The target is the LexA repressor DNA-binding domain-containing protein.

Target sequence: MTKALLLTKKQLKVYDFINSHIDKERVPPTVREIAAHYKSVHSNVWRILRSLESSGYIKIHPAKPRGIEVLK

Starting nanobody, numbered sequentially rather than by an antibody scheme: DVQLVESGGGLVQPGGSLRLSCAASGRTFSTRVMGWFRQAPGKAREFVVAILGGITINDAVSLEGRFTISRDNAKNTVYLQINSLRPEDTAVYYCASDSNVDGYLIISAGTMDYWGQGTLVTVSS

Predicted complex (target, then binder):
Amino acid sequence: MTKALLLTKKQLKVYDFINSHIDKERVPPTVREIAAHYKSVHSNVWRILRSLESSGYIKIHPAKPRGIEVLK
Amino acid sequence: DVQLVESGGGLVQPGGSLRLSCAASGRTFSTRVMGWFRQAPGKAREFVVAILGGITINDAVSLEGRFTISRDNAKNTVYLQINSLRPEDTAVYYCASDSNVDGYLIISAGTMDYWGQGTLVTVSS
């Protein structure tokens, strides 16, 4: 029996970071904080976040500071 | 390379509990998919539960809630807590790990690169 998700391991690790940040800091991380954690550029982080959103793991509220909401 | 060693198997009565351990050697333990599989006599090896970071990945066997995976990064060890044991849980339990290469998350006996020798769990009938 095969277990498969429509996420890459990298995408799932970013999701884990978002959850861990909320648990520790009581607010979701900003894109800047995610980028700093992974030493990555903002455009790459946005690409990952959009994939997580399209897969139903998060919702992004564009007009809200710290607007990442965990759905799963 | 990664070496995996399972322990904690044994003979238990129905309704009992066991905690299996998987000691891992090698770098990048915290960034790998670590999983538990089991193989009952005459059956194919089946996926039970896995963990990546703090994210648990369940399947049909583990979704009923009797199986809990955890990890201790300081000890490079993954645990499987099995509660409310039943005779059908009798199997050799294997710890497995991936190659830490990025890609879609696909977990099967064919996609795991490193395996322990297994630990036998026998639940009396």
């Amino acid at each position: 029996m095969t277990k498969a998700l429509l996420l890459t391991k990298k995408q799932l690790k970013v999701y884990d970071f978002i959850n861990s940040h909320i648990d520790k800091e009581r607010v979701p991380p900003t894109v800047r904080e995610i980028a700093a954690h992974y030493k990555s550029v903002h455009s790459n982080v946005w690409r990952i976040l959009r994939s997580l959103e399209s897969s139903g793991y998060i919702k992004i509220h564009p007009a809200k500071p710290r607007g990442i909401e965990v759905l799963k | 390379d990664v070496q995996l060693v399972e322990s904690g198997g044994g003979l238990v009565q129905p309704g009992g509990s066991l905690r299996l351990s998987c000691a891992a050697s090698g770098r990048t333990f915290s960034t790998r998919v670590m999983g538990w599989f089991r193989q009952a006599p005459g059956k194919a090896r089946e996926f039970v539960v896995a963990i990546l970071g703090g994210i648990t990945i369940n399947d049909a066997v583990s979704l009923e809630g009797r199986f809990t995976i955890s990890r201790d990064n300081a000890k490079n060890t993954v645990y499987l807590q099995i509660n409310s044991l039943r005779p059908e849980d009798t199997a050799v339990y294997y710890c497995a790990s991936d190659s830490n290469v990025d890609g879609y998350l696909i977990i099967s006996a064919g996609t795991m690169d490193y395996w322990g020798q297994g630990t036998l769990v026998t639940v009396s009938s």

Every structure and every effect on binding described here came from computation, not from an experiment.

## Variant 1: G53Y

The G53Y variant was predicted to bind the target better than the starting nanobody. Glycine 53, in CDR2, had only grazed the target's D16, whereas tyrosine lay against L12, K13 and D16 on the target's helix. A large ring probably helped by covering surface that glycine had left bare.

Other contacts shifted too. The binder's I57 reached target L5, its L105 reached target T8, and its S99 replaced V101 in making a backbone hydrogen bond to target K9. Binder residues T31 and L52 let go of target K13. This variant became the incumbent, the design on which further mutations were made.

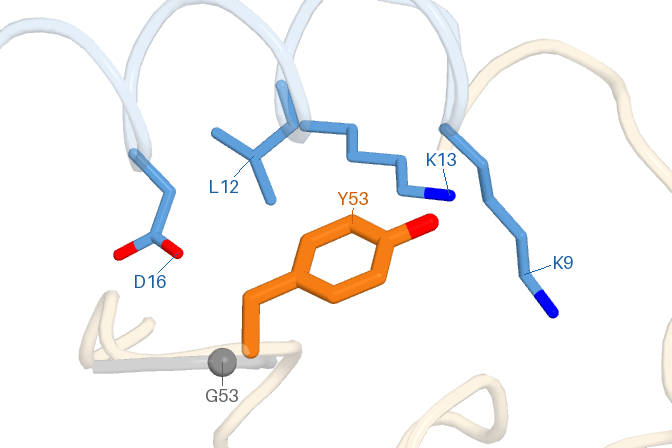
G53Y beside target K9, L12, K13 and D16, with the old residue in gray, the new side chain in orange and the target's residues in blue. Dashes in these pictures mark polar contacts in a single prediction; the description keeps to bonds found in a majority of the models.

## Variant 2: S108N

Computational scoring placed S108N roughly level with the incumbent. In CDR3, serine had rested against T2, in the target's N-terminal loop. Asparagine kept that contact and added a hydrogen bond to T2. A bond near a chain end may do little more than replace one with water, which could explain the lack of gain. Serine stayed.

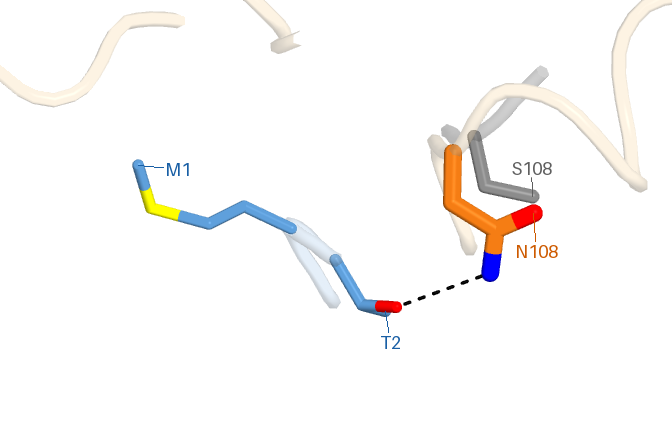
S108N next to target M1 and T2.

## Variant 3: I107Y

In the I107Y variant, the binder's predicted hold on the target was far weaker. I107, in CDR3, had made a backbone-to-backbone hydrogen bond with target K3, but with tyrosine the binder could not be placed reliably. That bond alone does not explain why the side chain mattered. Perhaps isoleucine supported the loop's shape in a way the larger ring could not. The mutation was dropped.

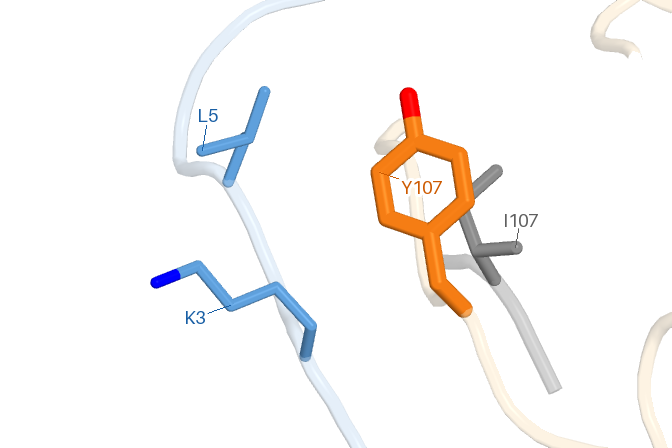
I107Y with target K3 and L5.

## Variant 4: L105I

According to the model, L105I probably raised affinity for the target. This CDR3 leucine had paired its backbone with target L5 and L7 while packing against L5, T8, K9 and L12. Isoleucine preserved all of that and also packed against L7, and the binder's Y53 gained a hydrogen bond to the backbone of target K9.

Isoleucine branches close to the backbone and favors extended conformations, which may have suited this strand-like pairing. L105I joined G53Y in the incumbent.

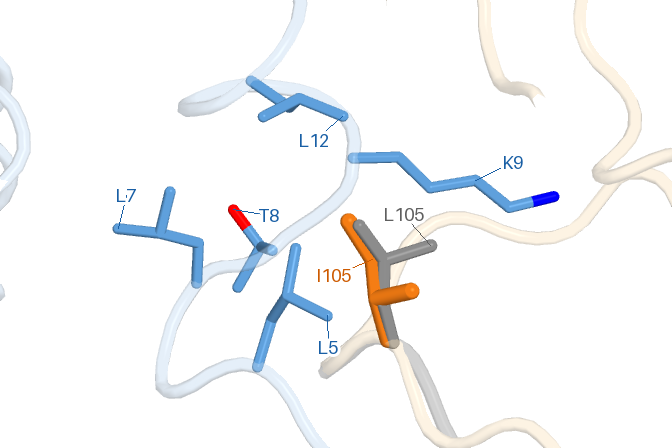
L105I among target L5, L7, T8, K9 and L12.

## Variant 5: R32H/I55L

The R32H/I55L variant was expected to bind less well than the incumbent. In CDR1, residue 32 only brushed target K9, whether arginine or histidine. In CDR2, leucine 55 met the target's L12, Y15 and D16, just as isoleucine had. The one visible loss was a backbone hydrogen bond from the binder's T31 to target K9. That may have contributed, but neither mutation was tested alone, and both were set aside.

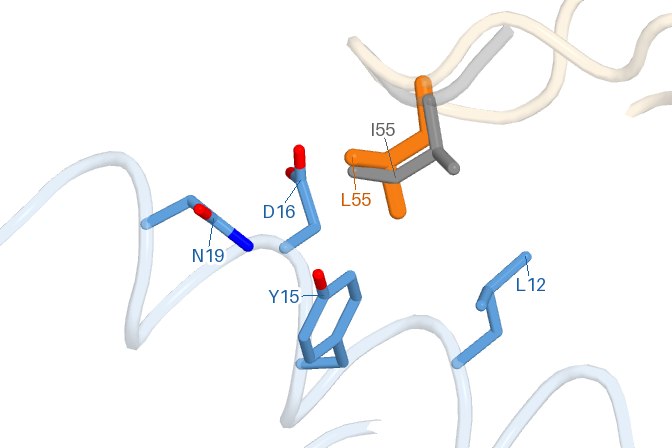
I55L against target L12, Y15, D16 and N19.

## Variant 6: S108N

Modelled on the design that now carried L105I, S108N again came out about even with the incumbent. As before, asparagine added a hydrogen bond to target T2 on top of the packing that serine had provided. An extra bond did not automatically make a better design, and S108 was retained.

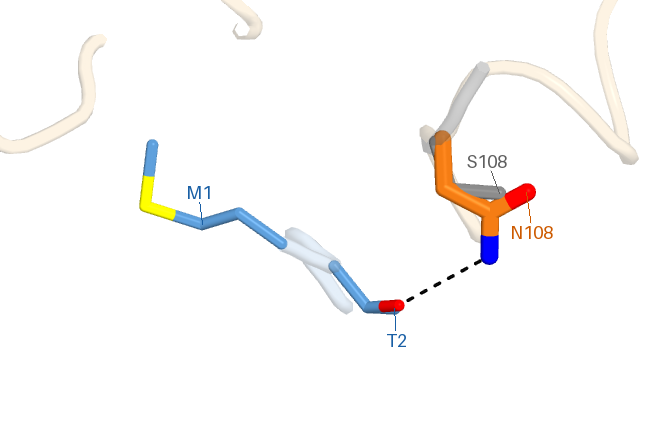
S108N alongside the target's M1 and T2.

## Variant 7: I106D

With I106D, the binder's computed grip on the target weakened. I106, in CDR3, had made only glancing contact with target T2, K3 and A4, while aspartate packed against A4. The contacts do not account for the decline. One possibility is that aspartate, a poor strand former, unsettled the backbone pairing made by the binder residues on either side. The incumbent was unchanged.

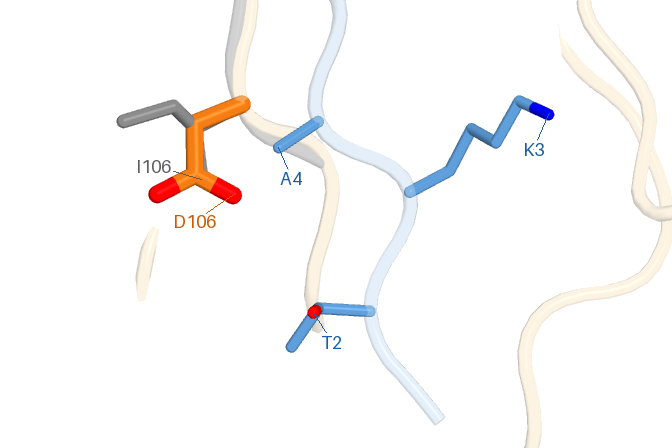
I106D near target T2, K3 and A4.

## Variant 8: I107D

The model suggested that I107D sharply lowered affinity. Where isoleucine had paired its backbone with target K3, the aspartate variant gave no trustworthy binding arrangement. A small charged residue had now fared badly here, as had a large aromatic one, hinting that the position needed isoleucine's shape or hydrophobicity. I107 stayed.

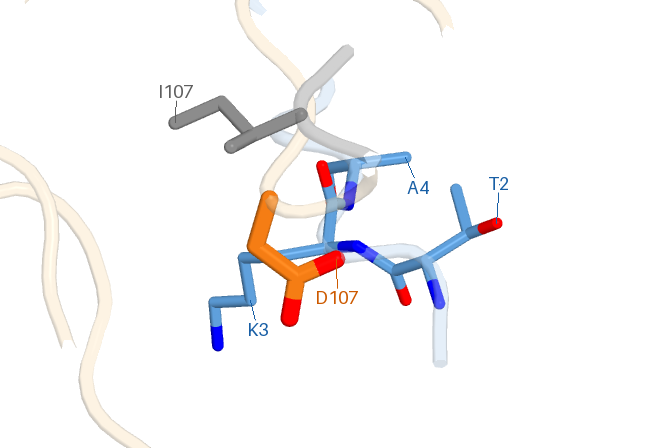
The I107D variant laid onto the earlier design's pose, with target T2, K3 and A4.

## Variant 9: D98E/N100Y

The D98E/N100Y variant was predicted to bind worse. Both CDR3 positions lay near target K9. Glutamate 98 kept aspartate's salt bridge to that lysine, and residue 100 went from a faint contact to a backbone hydrogen bond with it. However, the binder's T31, S99 and D102 all lost hydrogen bonds to K9. The larger residues may have distorted the network around the lysine, although their separate effects are unknown. Neither was kept.

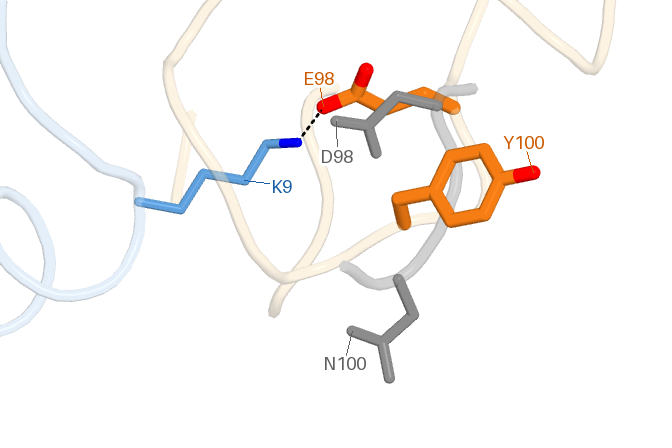
D98E/N100Y around target K9.

## Variant 10: I55F/I107Q

The calculations put I55F/I107Q far below the incumbent. I55 had packed against target L12, Y15 and D16, and I107 had bonded to the backbone of target K3. The variant's placement was too uncertain to reveal new contacts. Earlier results at position 107 made glutamine the natural suspect, but phenylalanine could also have crowded the helix. The pair was discarded.

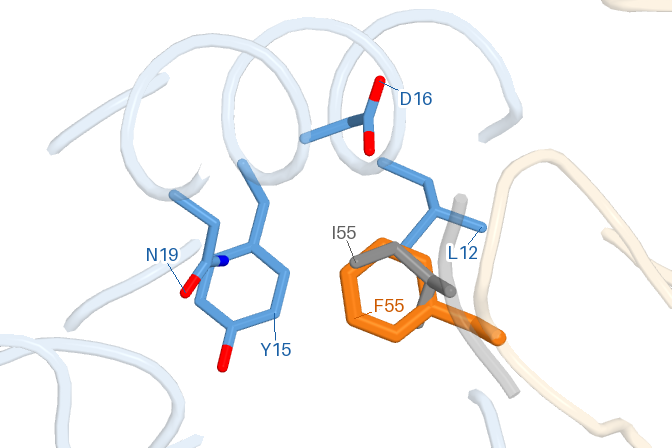
I55F beside target L12, Y15, D16 and N19.

## Variant 11: I55H/Y104F

In the I55H/Y104F variant, the modelled hold on the target was much weaker. Histidine 55 still touched target L12 but lost isoleucine's contacts with Y15 and D16. In CDR3, phenylalanine 104 lay along target L6, L7 and T8, as tyrosine had. Reduced packing on the helix is the more visible explanation, though a cost from removing the tyrosine hydroxyl cannot be excluded. Neither mutation went forward.

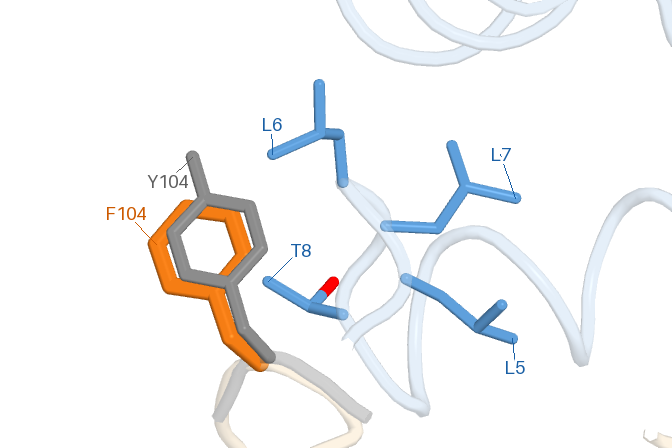
Y104F along target L5, L6, L7 and T8.

## Variant 12: I105F

By the model's estimate, I105F probably cut affinity substantially. Phenylalanine retained the backbone bond to target L5 and packing against L5, K9 and L12. It lost isoleucine's backbone bond to L7, along with packing against L7 and T8. The ring seems to have been too bulky to let the two backbones lie close together. I105 remained.

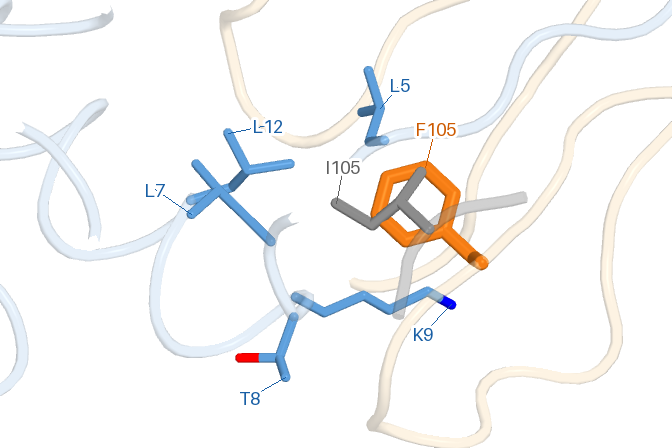
I105F among target L5, L7, T8, K9 and L12.

## Variant 13: Y53E

The Y53E variant was expected to bind far worse. Glutamate packed against target K13 and formed a salt bridge with it, but gave up tyrosine's contacts with L12 and D16 and its hydrogen bond to the K9 backbone.

The rest of CDR2 rearranged as well. The binder's L52, G54 and I55 lost their respective contacts with target L12, D16 and Y15, while I55 picked up target K13 and I57 picked up target L12. A new charge pair was apparently poor compensation for the ring's broad coverage, and tyrosine stayed.

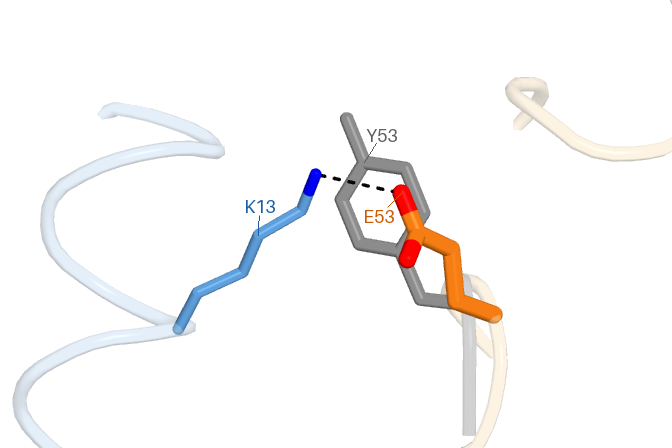
Y53E and target K13, with the old binder laid onto the new pose.

## Variant 14: I57F/D102R

Scoring of the modelled complex ranked I57F/D102R below the incumbent. In CDR2, phenylalanine 57 kept contact with target L5 and traded K3 for L12. In CDR3, D102 had packed against target K10 and hydrogen-bonded to the backbone of K9 and K10, whereas arginine found no lasting contact. The binder's G103 also lost its backbone bond to K9.

Those target lysines sit at the start of a helix, where exposed backbone NH groups tend to welcome an acidic side chain. Arginine was plausibly a poor match, though its effect was not separated from that of I57F. Both were dropped.

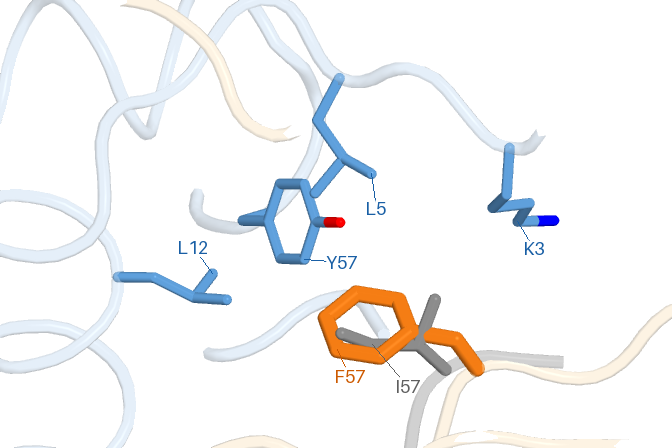
The binder's I57F with target K3, L5, L12 and Y57.

## Variant 15: Y53I

With Y53I, the binder's predicted grip was far weaker. Isoleucine still touched target K13 and D16, but lacked tyrosine's packing against L12 and its hydrogen bond to the K9 backbone. The binder's G54 also lost its bond to target D16. Glutamate had suffered these same losses, suggesting that tyrosine's reach and hydroxyl offered something neither charge nor hydrophobicity alone could supply. Y53 was retained.

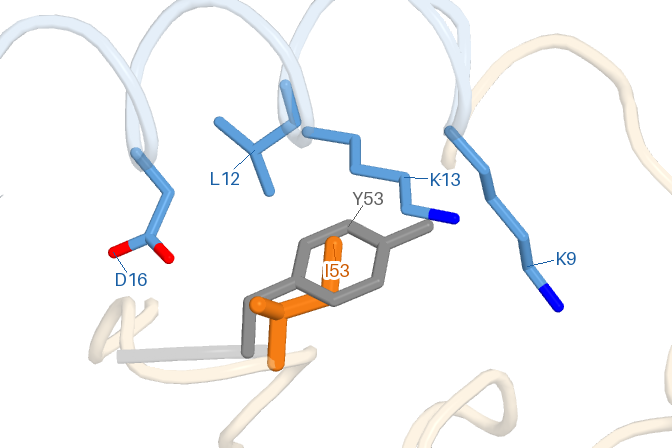
Y53I beside target K9, L12, K13 and D16.

## Variant 16: G54I

In the model, G54I probably reduced affinity. This CDR2 glycine had made a backbone hydrogen bond to target D16, while isoleucine merely skimmed D16 and N19. Glycine can adopt backbone angles that are difficult for a branched residue, and the loop may have needed that freedom to form the bond. The mutation was not kept.

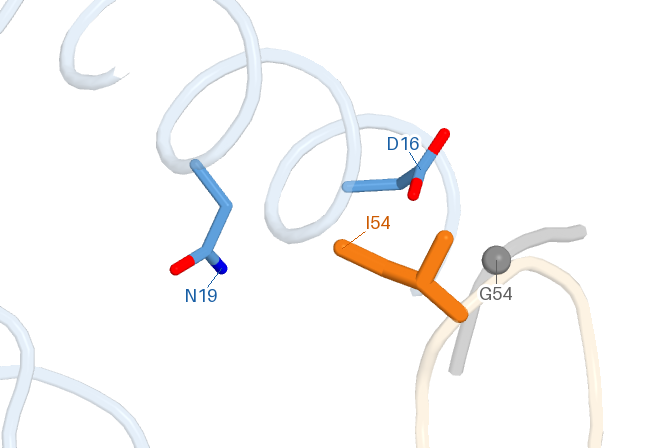
G54I near target D16 and N19.

## Variant 17: D102E/I106K

The D102E/I106K variant was predicted to bind better than the incumbent. Glutamate 102 preserved aspartate's hydrogen bonds to the backbone of target K9 and K10 and its packing against K10. It also added a hydrogen bond to T8 and packing against K9. Lysine 106, like isoleucine, only brushed target T2, K3 and A4.

The contacts suggest that the longer acid fitted the start of the helix more fully, but neither mutation was isolated, so the credit belongs to the pair. Both entered the incumbent.

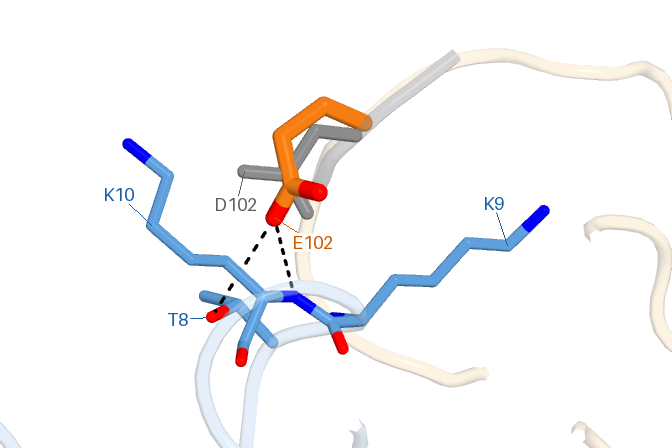
D102E with target T8, K9 and K10.

## Variant 18: S108N/A109P

The calculations left S108N/A109P about level with the incumbent. Asparagine once more kept serine's packing against target T2 and added a hydrogen bond to it. Residue 109, also in CDR3, had no persistent contact with the target as either alanine or proline. Neither mutation was adopted.

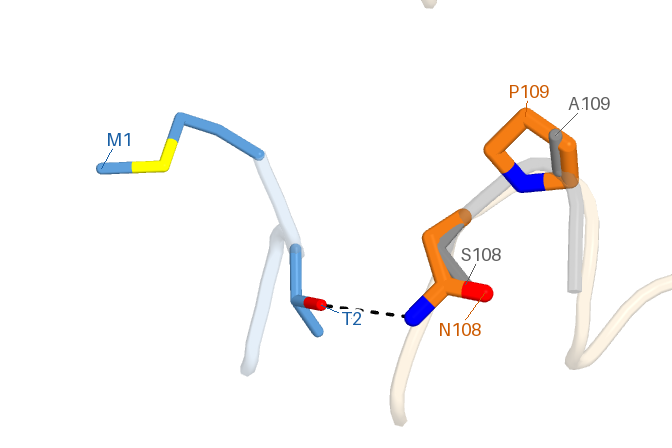
S108N/A109P with target M1 and T2.

## The final design

The best design overall carried G53Y/D102E/L105I/I106K. It was predicted to bind far better than the starting nanobody, and its interface was modelled with confidence.

Final sequence: DVQLVESGGGLVQPGGSLRLSCAASGRTFSTRVMGWFRQAPGKAREFVVAILYGITINDAVSLEGRFTISRDNAKNTVYLQINSLRPEDTAVYYCASDSNVEGYIKISAGTMDYWGQGTLVTVSS

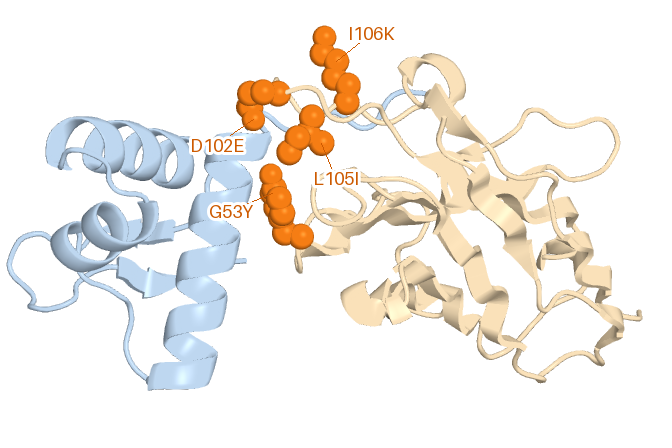
The whole final complex, with the target in pale blue, the binder in pale orange and the side chains that differ from the start as orange spheres.

## What this target wants

The predictions favor a binder that pairs its backbone with the target's N-terminal loop and covers the adjoining helix. Along that loop, they favor isoleucine at binder position 105, ahead of leucine and far ahead of bulky phenylalanine. They also favor keeping Y104 against target L6, L7 and T8, and especially keeping I107, since every variant that replaced it fared far worse. Binder position 106 accepted lysine alongside D102E, but aspartate there is best avoided.

At the start of the helix, the favored designs place an acid at binder position 102, with glutamate in the best of them. They also preserve the binder's D98 salt bridge and the backbone hydrogen bonds surrounding target K9.

Farther along the helix, the predictions favor tyrosine at binder position 53 over glycine, glutamate or isoleucine, followed by a flexible glycine at 54. Isoleucine remains the safest choice at 55 and 57, although alternatives were tried only in pairs. Trading this packing for a salt bridge to target K13 was predicted to be costly, and an extra hydrogen bond to target T2, at the edge of the interface, brought no clear benefit.